The starting design is an antibody Fv that sits against a loop and neighbouring strands of its target, a peptidase inhibitor family I36 protein from Streptosporangiales. All structures and binding outcomes here come from a prediction model, not from measurement.

Target sequence: MNGIVRRVSLTVAGAAVAAGVTVPVSAAHADEPLPCPRIFGVLCVFTGPNGHGELRLFRHEEQFLAPPVRSAQNQSPLPWCLYRDPGFNGEHREIDRGQTIGDLGFHAHSARPGNCPA

Starting design: VH: QVHLVQSGAEVKEPGSSVTVSCKASGGTFDTSAISWVRQAPGQGLEWMGGIVPAADFTTSAQRFQGRVTFTADESTTTVYMDLSSLRSDDTAVYYCARNGPPDNPWGRGGSQSDFASWGQGTLVTVSS VL: EIVMTQSPATLSLSSGERATLSCRASRSVGITVAWYQQKPGQAPRLLIYDTSKRATGFSARFAGSGSGTEFTLTISSLQSEDSAIYYCQQSIRSSPPTFGQGTKVEIK

Modelled complex:
Amino acid sequence: MNGIVRRVSLTVAGAAVAAGVTVPVSAAHADEPLPCPRIFGVLCVFTGPNGHGELRLFRHEEQFLAPPVRSAQNQSPLPWCLYRDPGFNGEHREIDRGQTIGDLGFHAHSARPGNCPA
Amino acid sequence: QVHLVQSGAEVKEPGSSVTVSCKASGGTFDTSAISWVRQAPGQGLEWMGGIVPAADFTTSAQRFQGRVTFTADESTTTVYMDLSSLRSDDTAVYYCARNGPPDNPWGRGGSQSDFASWGQGTLVTVSS
Amino acid sequence: EIVMTQSPATLSLSSGERATLSCRASRSVGITVAWYQQKPGQAPRLLIYDTSKRATGFSARFAGSGSGTEFTLTISSLQSEDSAIYYCQQSIRSSPPTFGQGTKVEIK
Repeated sequence: MNGIVRRVSLTVAGAAVAAGVTVPVSAAHADEPLPCPRIFGVLCVFTGPNGHGELRLFRHEEQFLAPPVRSAQNQSPLPWCLYRDPGFNGEHREIDRGQTIGDLGFHAHSARPGNCPA
Repeated sequence: QVHLVQSGAEVKEPGSSVTVSCKASGGTFDTSAISWVRQAPGQGLEWMGGIVPAADFTTSAQRFQGRVTFTADESTTTVYMDLSSLRSDDTAVYYCARNGPPDNPWGRGGSQSDFASWGQGTLVTVSS
Repeated sequence: EIVMTQSPATLSLSSGERATLSCRASRSVGITVAWYQQKPGQAPRLLIYDTSKRATGFSARFAGSGSGTEFTLTISSLQSEDSAIYYCQQSIRSSPPTFGQGTKVEIK
């Protein structure tokens, strides 16, 4: 079953700043790339490059990815093929087993396990 | 045993099922996986599979497919392992474990620690 | 499935001696090897990750090395608290994680 991972944020509270006194305000930590969870048998895909954006996990083919994805980590024993268009159409890129691709070169809208067509 | 607290020991009959719980104390689930690893008496460690609670994603090792199910309850930050059709060779200590935080969030080359946190273990004894 | 083979099965050494534990992978795993320490009645405890990075709370007496198929854990001056079973584990992304069968370290 495919899943969507919600981003977990840790916020550190800071002191307020008053006139004539400067005290640091804590930073929210929200924009770091989400790591692919270390679990075998999954393709991790990300809507941004280099693991940025929304993370989704796949075990089975997906005929329509929305929003589309730009990066992936393959933690499965099979290659995967990612396609520009829905329904496994258009420009494609193969992701070998264990491979990480930081930028597919296009926005992928479908994916399935197995080699890409020649 | 730092963040993960497991349910107590169980004694089971062959053919029955067992549920072992693993509570992640001190917060909410993050994007980490929770894996299950078992250890038969006097033997080594065997990965059984696991769950990514934030995504409701599960996987199992091939030898346990059809017998093991992983579930999670986000409101209590607890994961569960259900093992069915128990046999005497399922007698083992069952551990839950999770990865530590990565040094490199993109995950290339060793920032992704393997099992950095472990539950205390749950002995399941299947009588013969 | 990648088989991890440890040697020796048991090391019996005196306090202060140097222990060398070996781990061999059946296929190359790059540097994605971890070591765990397990004392009687306790859960395993992560000791080394990525071949040579020491986990928090372990002394610099513990050092890991290797690459590809051959890996070593070295304990440079054995202390009584180091008596335990040590497991290596590979974690490449294309394979399920697998553990070696363990090396028991005994201190006299």

Numbering runs sequentially along each chain and follows no antibody scheme. The centre of the site is the target loop from P35 to F40. Heavy-chain A33, V52, F57 and T59 surround target I39, while heavy-chain W47 and light-chain P96 meet target F40. In CDR-H2, the T59 side chain hydrogen-bonds to the backbone of target F40, and the T58 backbone to target R59. Heavy-chain W106 lies across a patch that includes target F46 and Q73. Light-chain R93 hydrogen-bonds to target Q75 and sits beside target R38.

The first candidate carries heavy-chain V52I and T59S. Binding-wise, it is predicted to be essentially unchanged, so the starting design remains the reference, the best design so far. The pose shifts, and I52 keeps target P37 and I39 but loses L57. S59 retains both the contact with target I39 and the hydrogen bond to the F40 backbone. Serine and threonine share a hydroxyl group, which probably explains the tolerance.

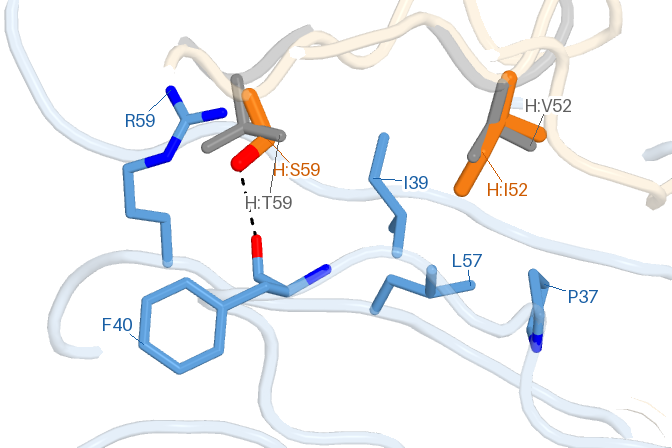
Heavy-chain V52I and T59S near target P37, I39, F40, L57 and R59, with old side chains gray, new ones orange and target residues blue. In every panel, a dashed line is a polar contact in that particular model; a bond that most other predictions lack is treated as absent in the text.

On the matter of heavy-chain F57W with light-chain S91L, predicted binding is about the same, and neither mutation is kept. Tryptophan covers target I39, V42, L57 and R59, as phenylalanine does, and adds G41. Light-chain position 91 loses its backbone hydrogen bond to target R38, but in the shifted pose heavy-chain N99 bonds to the R38 backbone. These gains and losses may cancel.

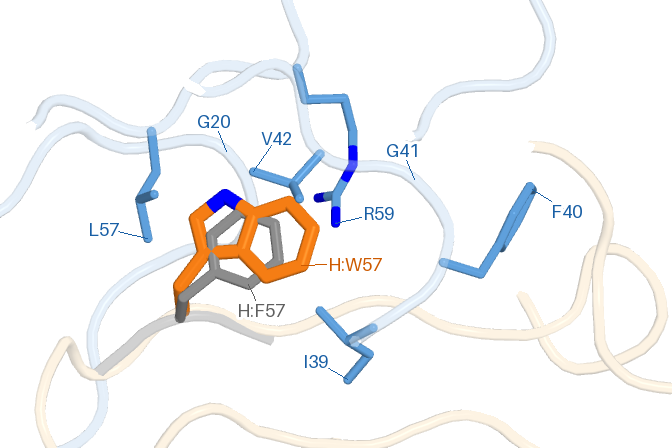
Heavy-chain F57W beside target I39, G41, V42, L57 and R59.

Next come heavy-chain A55V and F57I. Our model estimates that they boost binding, and this candidate becomes the reference. Where alanine only grazes the target, the larger V55 rests against target V21. The smaller I57 has just a faint hold on target I39, V42 and R59. As the binder moves, heavy-chain T59 gains contact with target F40 and a hydrogen bond to R59, while heavy-chain A33 leaves target I39. The benefit may lie in this reseating, and neither mutation can be credited alone.

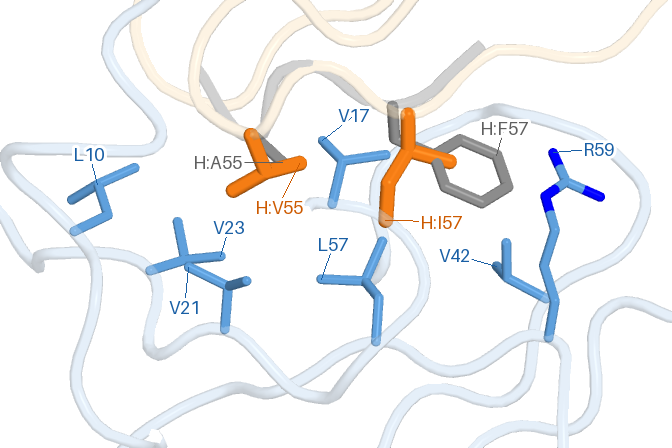
Heavy-chain A55V and F57I with target residues including V21, V42, L57 and R59.

Binding-wise, adding heavy-chain T58A and P101D is a predicted improvement, and both join the reference. A58 still hydrogen-bonds to target R59, since that bond uses the binder's backbone. Neither proline nor aspartate at 101 makes lasting contact with the target, so the local contacts do not explain the gain. The effect may be indirect, through the pose. Heavy-chain T31, W47 and V52 gain contact with target L55, F40 and L57, respectively. Meanwhile heavy-chain T59 loses target I39 and its bond to R59, and heavy-chain W106 leaves target F46.

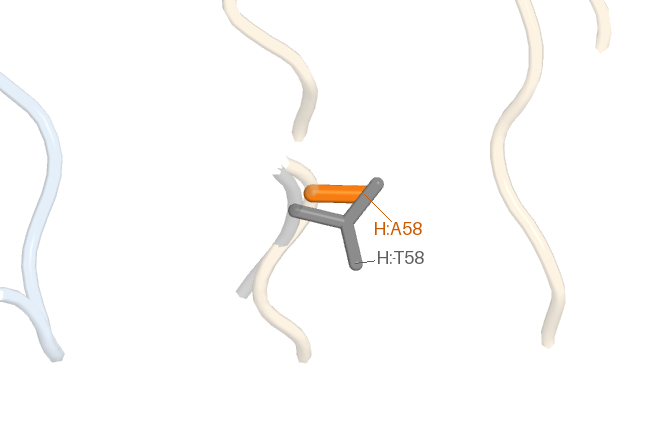
Heavy-chain T58A, with no target residue near enough to be drawn.

With heavy-chain G50F and light-chain S95D, predicted binding suffers greatly, and the reference stands. In the reference, G50 brushes target I39 and S95 brushes target F40. The model cannot place the mutant reliably, so there are no new contacts to read. A phenyl ring may crowd the space glycine leaves for the target loop, and a carboxylate may be poorly suited to lie beside target F40.

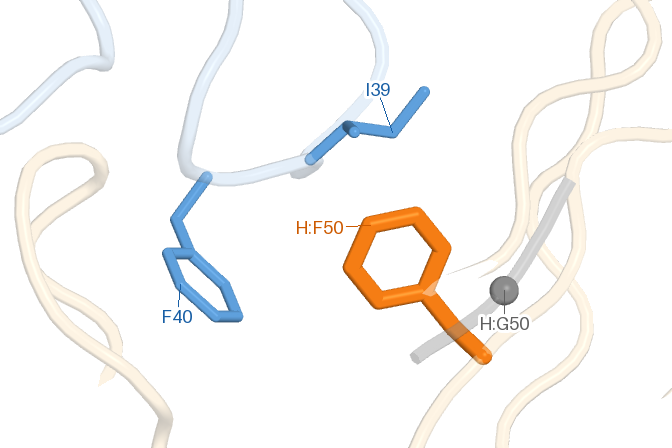
Heavy-chain G50F beside target I39 and F40.

For heavy-chain A33W with W106V, our model estimates sharply diminished binding, and both are discarded. Again no dependable pose emerges. In the current reference, A33 is back against target I39, while W106 has no persistent target contact. A plausible reading is that tryptophan cannot fit where a methyl group meets I39, although replacing W106 could also alter the shape of CDR-H3.

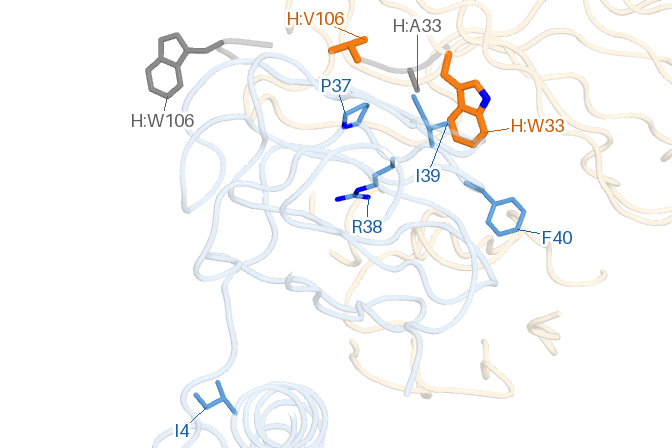
Heavy-chain A33W and W106V with target I4, P37, R38, I39 and F40.

The candidate with heavy-chain A33V and V52T is predicted to be severely impaired, and it is set aside. V33 reaches target P37 and R38 as well as I39. T52 keeps target P37 and L57 but loses I39, and the shifted pose parts heavy-chain T31 from target L55. Threonine resembles valine in shape, but its hydroxyl probably suits this hydrophobic patch poorly. The extra bulk at 33 may also displace the loop, so touching more residues need not mean fitting better.

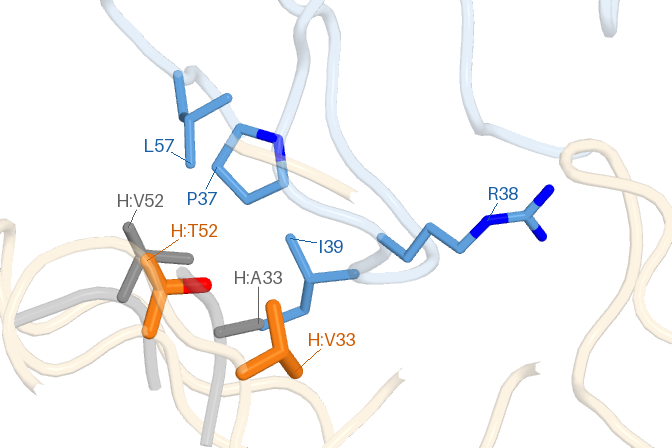
Heavy-chain A33V and V52T around target P37, R38, I39 and L57.

On the matter of heavy-chain G50N and I57R, computed binding suffers heavily, and the reference is retained. In place of glycine's slight contact with target I39, N50 hydrogen-bonds to target R59 and the F40 backbone. R57 trades isoleucine's packing against target L57 and R59 for a backbone bond to R59 and a hydrogen-bonded contact with H60. The pose changes, and heavy-chain V52 loses target P37 and L57. The new polar bonds, which must compete with water, apparently fail to repay the lost hydrophobic packing.

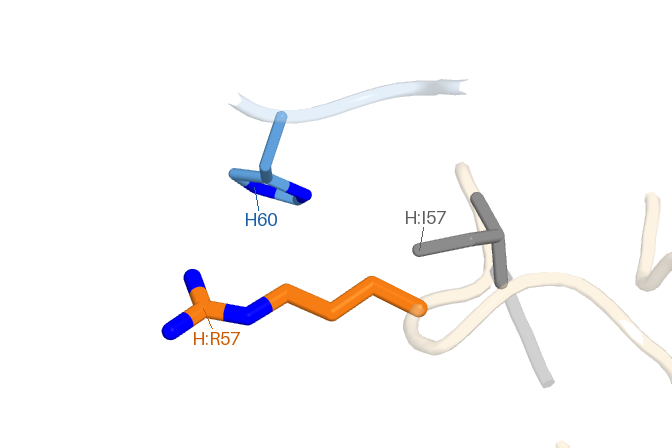
Heavy-chain I57R beside target H60.

Turning to heavy-chain A58K and S111Q, our model estimates that they diminish binding, so neither is carried forward. K58 preserves the backbone bond to target R59. Q111 skims target P33 and R38, where serine has no stable contact, and heavy-chain S113 meets R38 as the pose shifts. These contacts do not account for the decline, though a positive lysine near target R59 could be unfavorable.

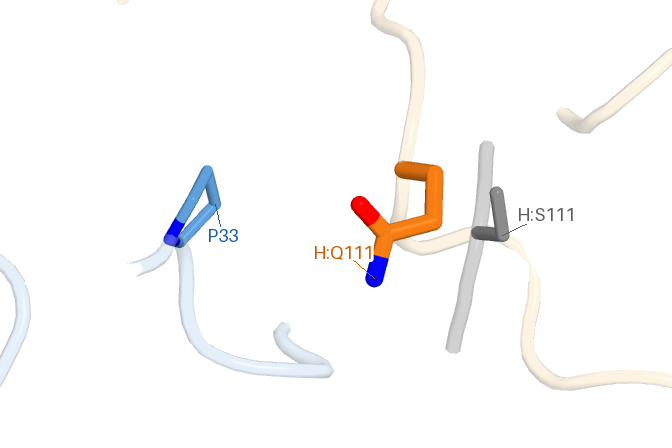
Heavy-chain S111Q near target P33.

Binding-wise, the candidate with heavy-chain T31K and light-chain R93L is predicted to be improved, and it becomes the reference. K31 gives up threonine's packing against target L55 and only grazes P37 and L55. L93 forfeits the hydrogen bond to target Q75, but keeps contact with Q73 and Q75 and adds R38 and G98. It also removes a positive charge from beside target R38. Relief of that repulsion, with added packing, is a likely explanation, although R93L is not tested alone.

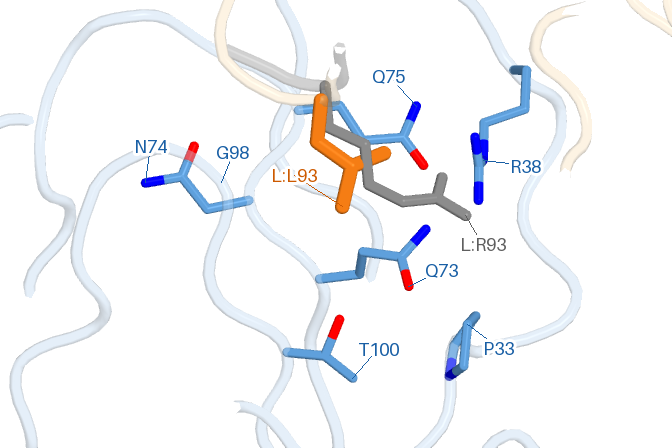
Light-chain R93L among target residues including R38, Q73, Q75 and G98.

With heavy-chain I57T and light-chain S94I, modelled binding is largely unaffected, and the reference stays. T57 meets target L57 and R59 just as isoleucine does, suggesting that a smaller branched side chain suffices. I94 keeps serine's contact with target R97 and adds S76, with no evident net benefit.

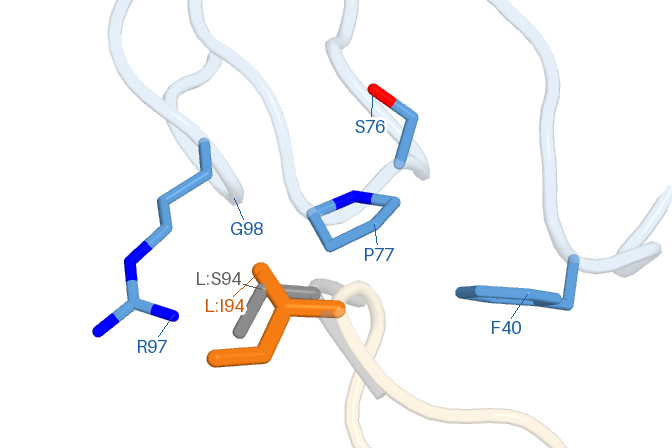
Light-chain S94I near target F40, S76, P77, R97 and G98.

For heavy-chain I51Y and T59D, our model estimates a large loss of binding, and the pair is dropped. Position 51 stays at the fringe of target I39 with either residue. D59 lies against target I39 and F40 instead of G41 and R59, and the hydrogen bond to the F40 backbone disappears. In the altered pose, heavy-chain W47 loses target F40, and heavy-chain P102 loses target P35 and C36. Placing a charge against hydrophobic side chains probably adds to the cost.

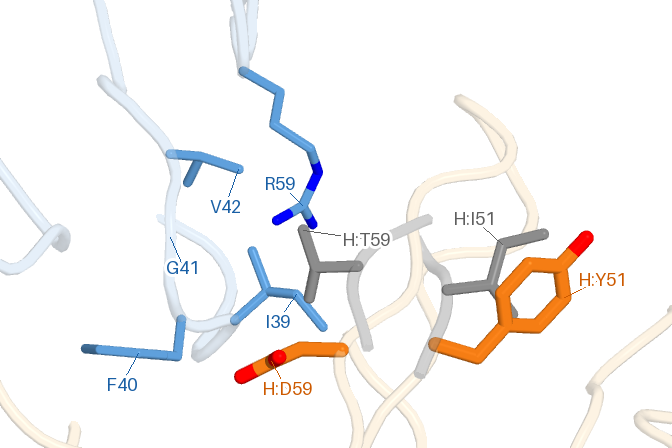
Heavy-chain I51Y and T59D with target I39, F40, G41, V42 and R59.

The heavy-chain G50Y and D103E candidate is predicted to be strongly impaired, leaving the reference in place. Y50 presses on target I39 and bonds to the F40 backbone, while E103 loses aspartate's faint contact with target P35. The binder shifts and makes new CDR-H3 contacts, but heavy-chain W47 comes off target F40, and heavy-chain V52 off target P37 and I39. Phenylalanine, asparagine and tyrosine at 50 all accompany large predicted losses. Each comes with a second mutation, but together they suggest that this space should stay open.

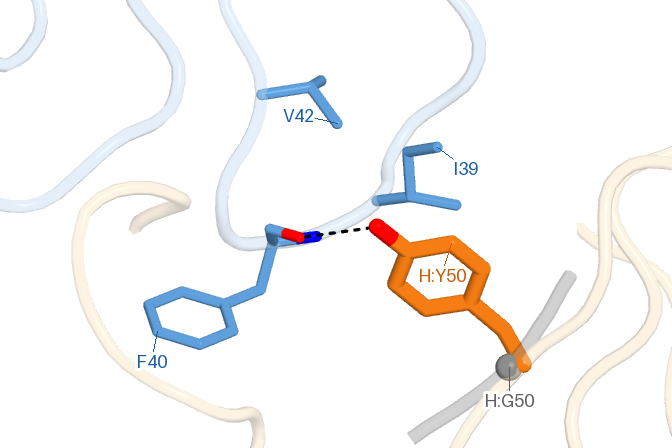
Heavy-chain G50Y beside target I39, F40 and V42.

On the matter of heavy-chain T59W and light-chain S95M, predicted binding suffers badly, and neither is adopted. W59 contacts target I39, F40 and R59 but lacks threonine's hydrogen bond to the F40 backbone. M95, like the serine it replaces, makes only marginal contact near target F40. As with T59D, the pose moves and heavy-chain W47 loses F40. Set beside the tolerated serine, this points to a preference for a small hydroxyl side chain at 59.

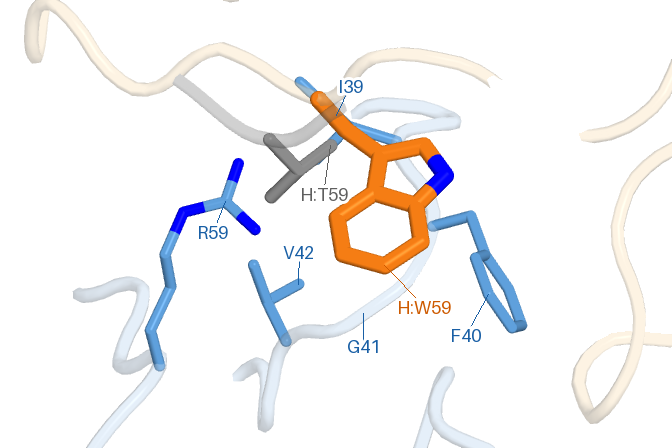
Heavy-chain T59W beside target I39, F40, G41, V42 and R59.

The best design overall carries heavy-chain T31K, A55V, F57I, T58A and P101D with light-chain R93L. It is predicted to bind far better than the starting design, and its interface is modelled with confidence.

Final design: VH: QVHLVQSGAEVKEPGSSVTVSCKASGGTFDKSAISWVRQAPGQGLEWMGGIVPAVDIATSAQRFQGRVTFTADESTTTVYMDLSSLRSDDTAVYYCARNGDPDNPWGRGGSQSDFASWGQGTLVTVSS VL: EIVMTQSPATLSLSSGERATLSCRASRSVGITVAWYQQKPGQAPRLLIYDTSKRATGFSARFAGSGSGTEFTLTISSLQSEDSAIYYCQQSILSSPPTFGQGTKVEIK

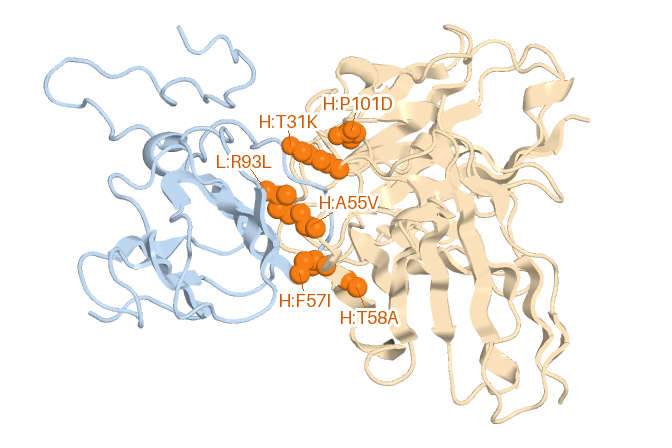
The whole final complex, with the target pale blue, the binder pale orange and side chains that differ from the start as orange spheres.

The predictions favor a close, largely hydrophobic cradle for the target's P35 to F40 loop. That means a small heavy-chain A33 against target I39, an aliphatic heavy-chain residue 52 against target P37 and I39, and heavy-chain W47 and light-chain P96 around target F40. Heavy-chain P102 covers target P35 to P37, and heavy-chain Q112 meets target R38. Heavy-chain position 59 does best with threonine or serine, bonding to the target F40 backbone.

Around this core, the predictions favor modest branched side chains at heavy-chain 55 and 57, both against target L57 in the final pose, and alanine at heavy-chain 58, whose backbone holds target R59. Beside target R38, they favor an uncharged hydrophobic residue at light-chain 93. They argue against replacing heavy-chain G50 and, on the same chain, against enlarging A33, making 52 polar, putting charge at 57 through 59, or adding bulk at 59. New contacts are unlikely to help if they cost the packing around target I39 and F40.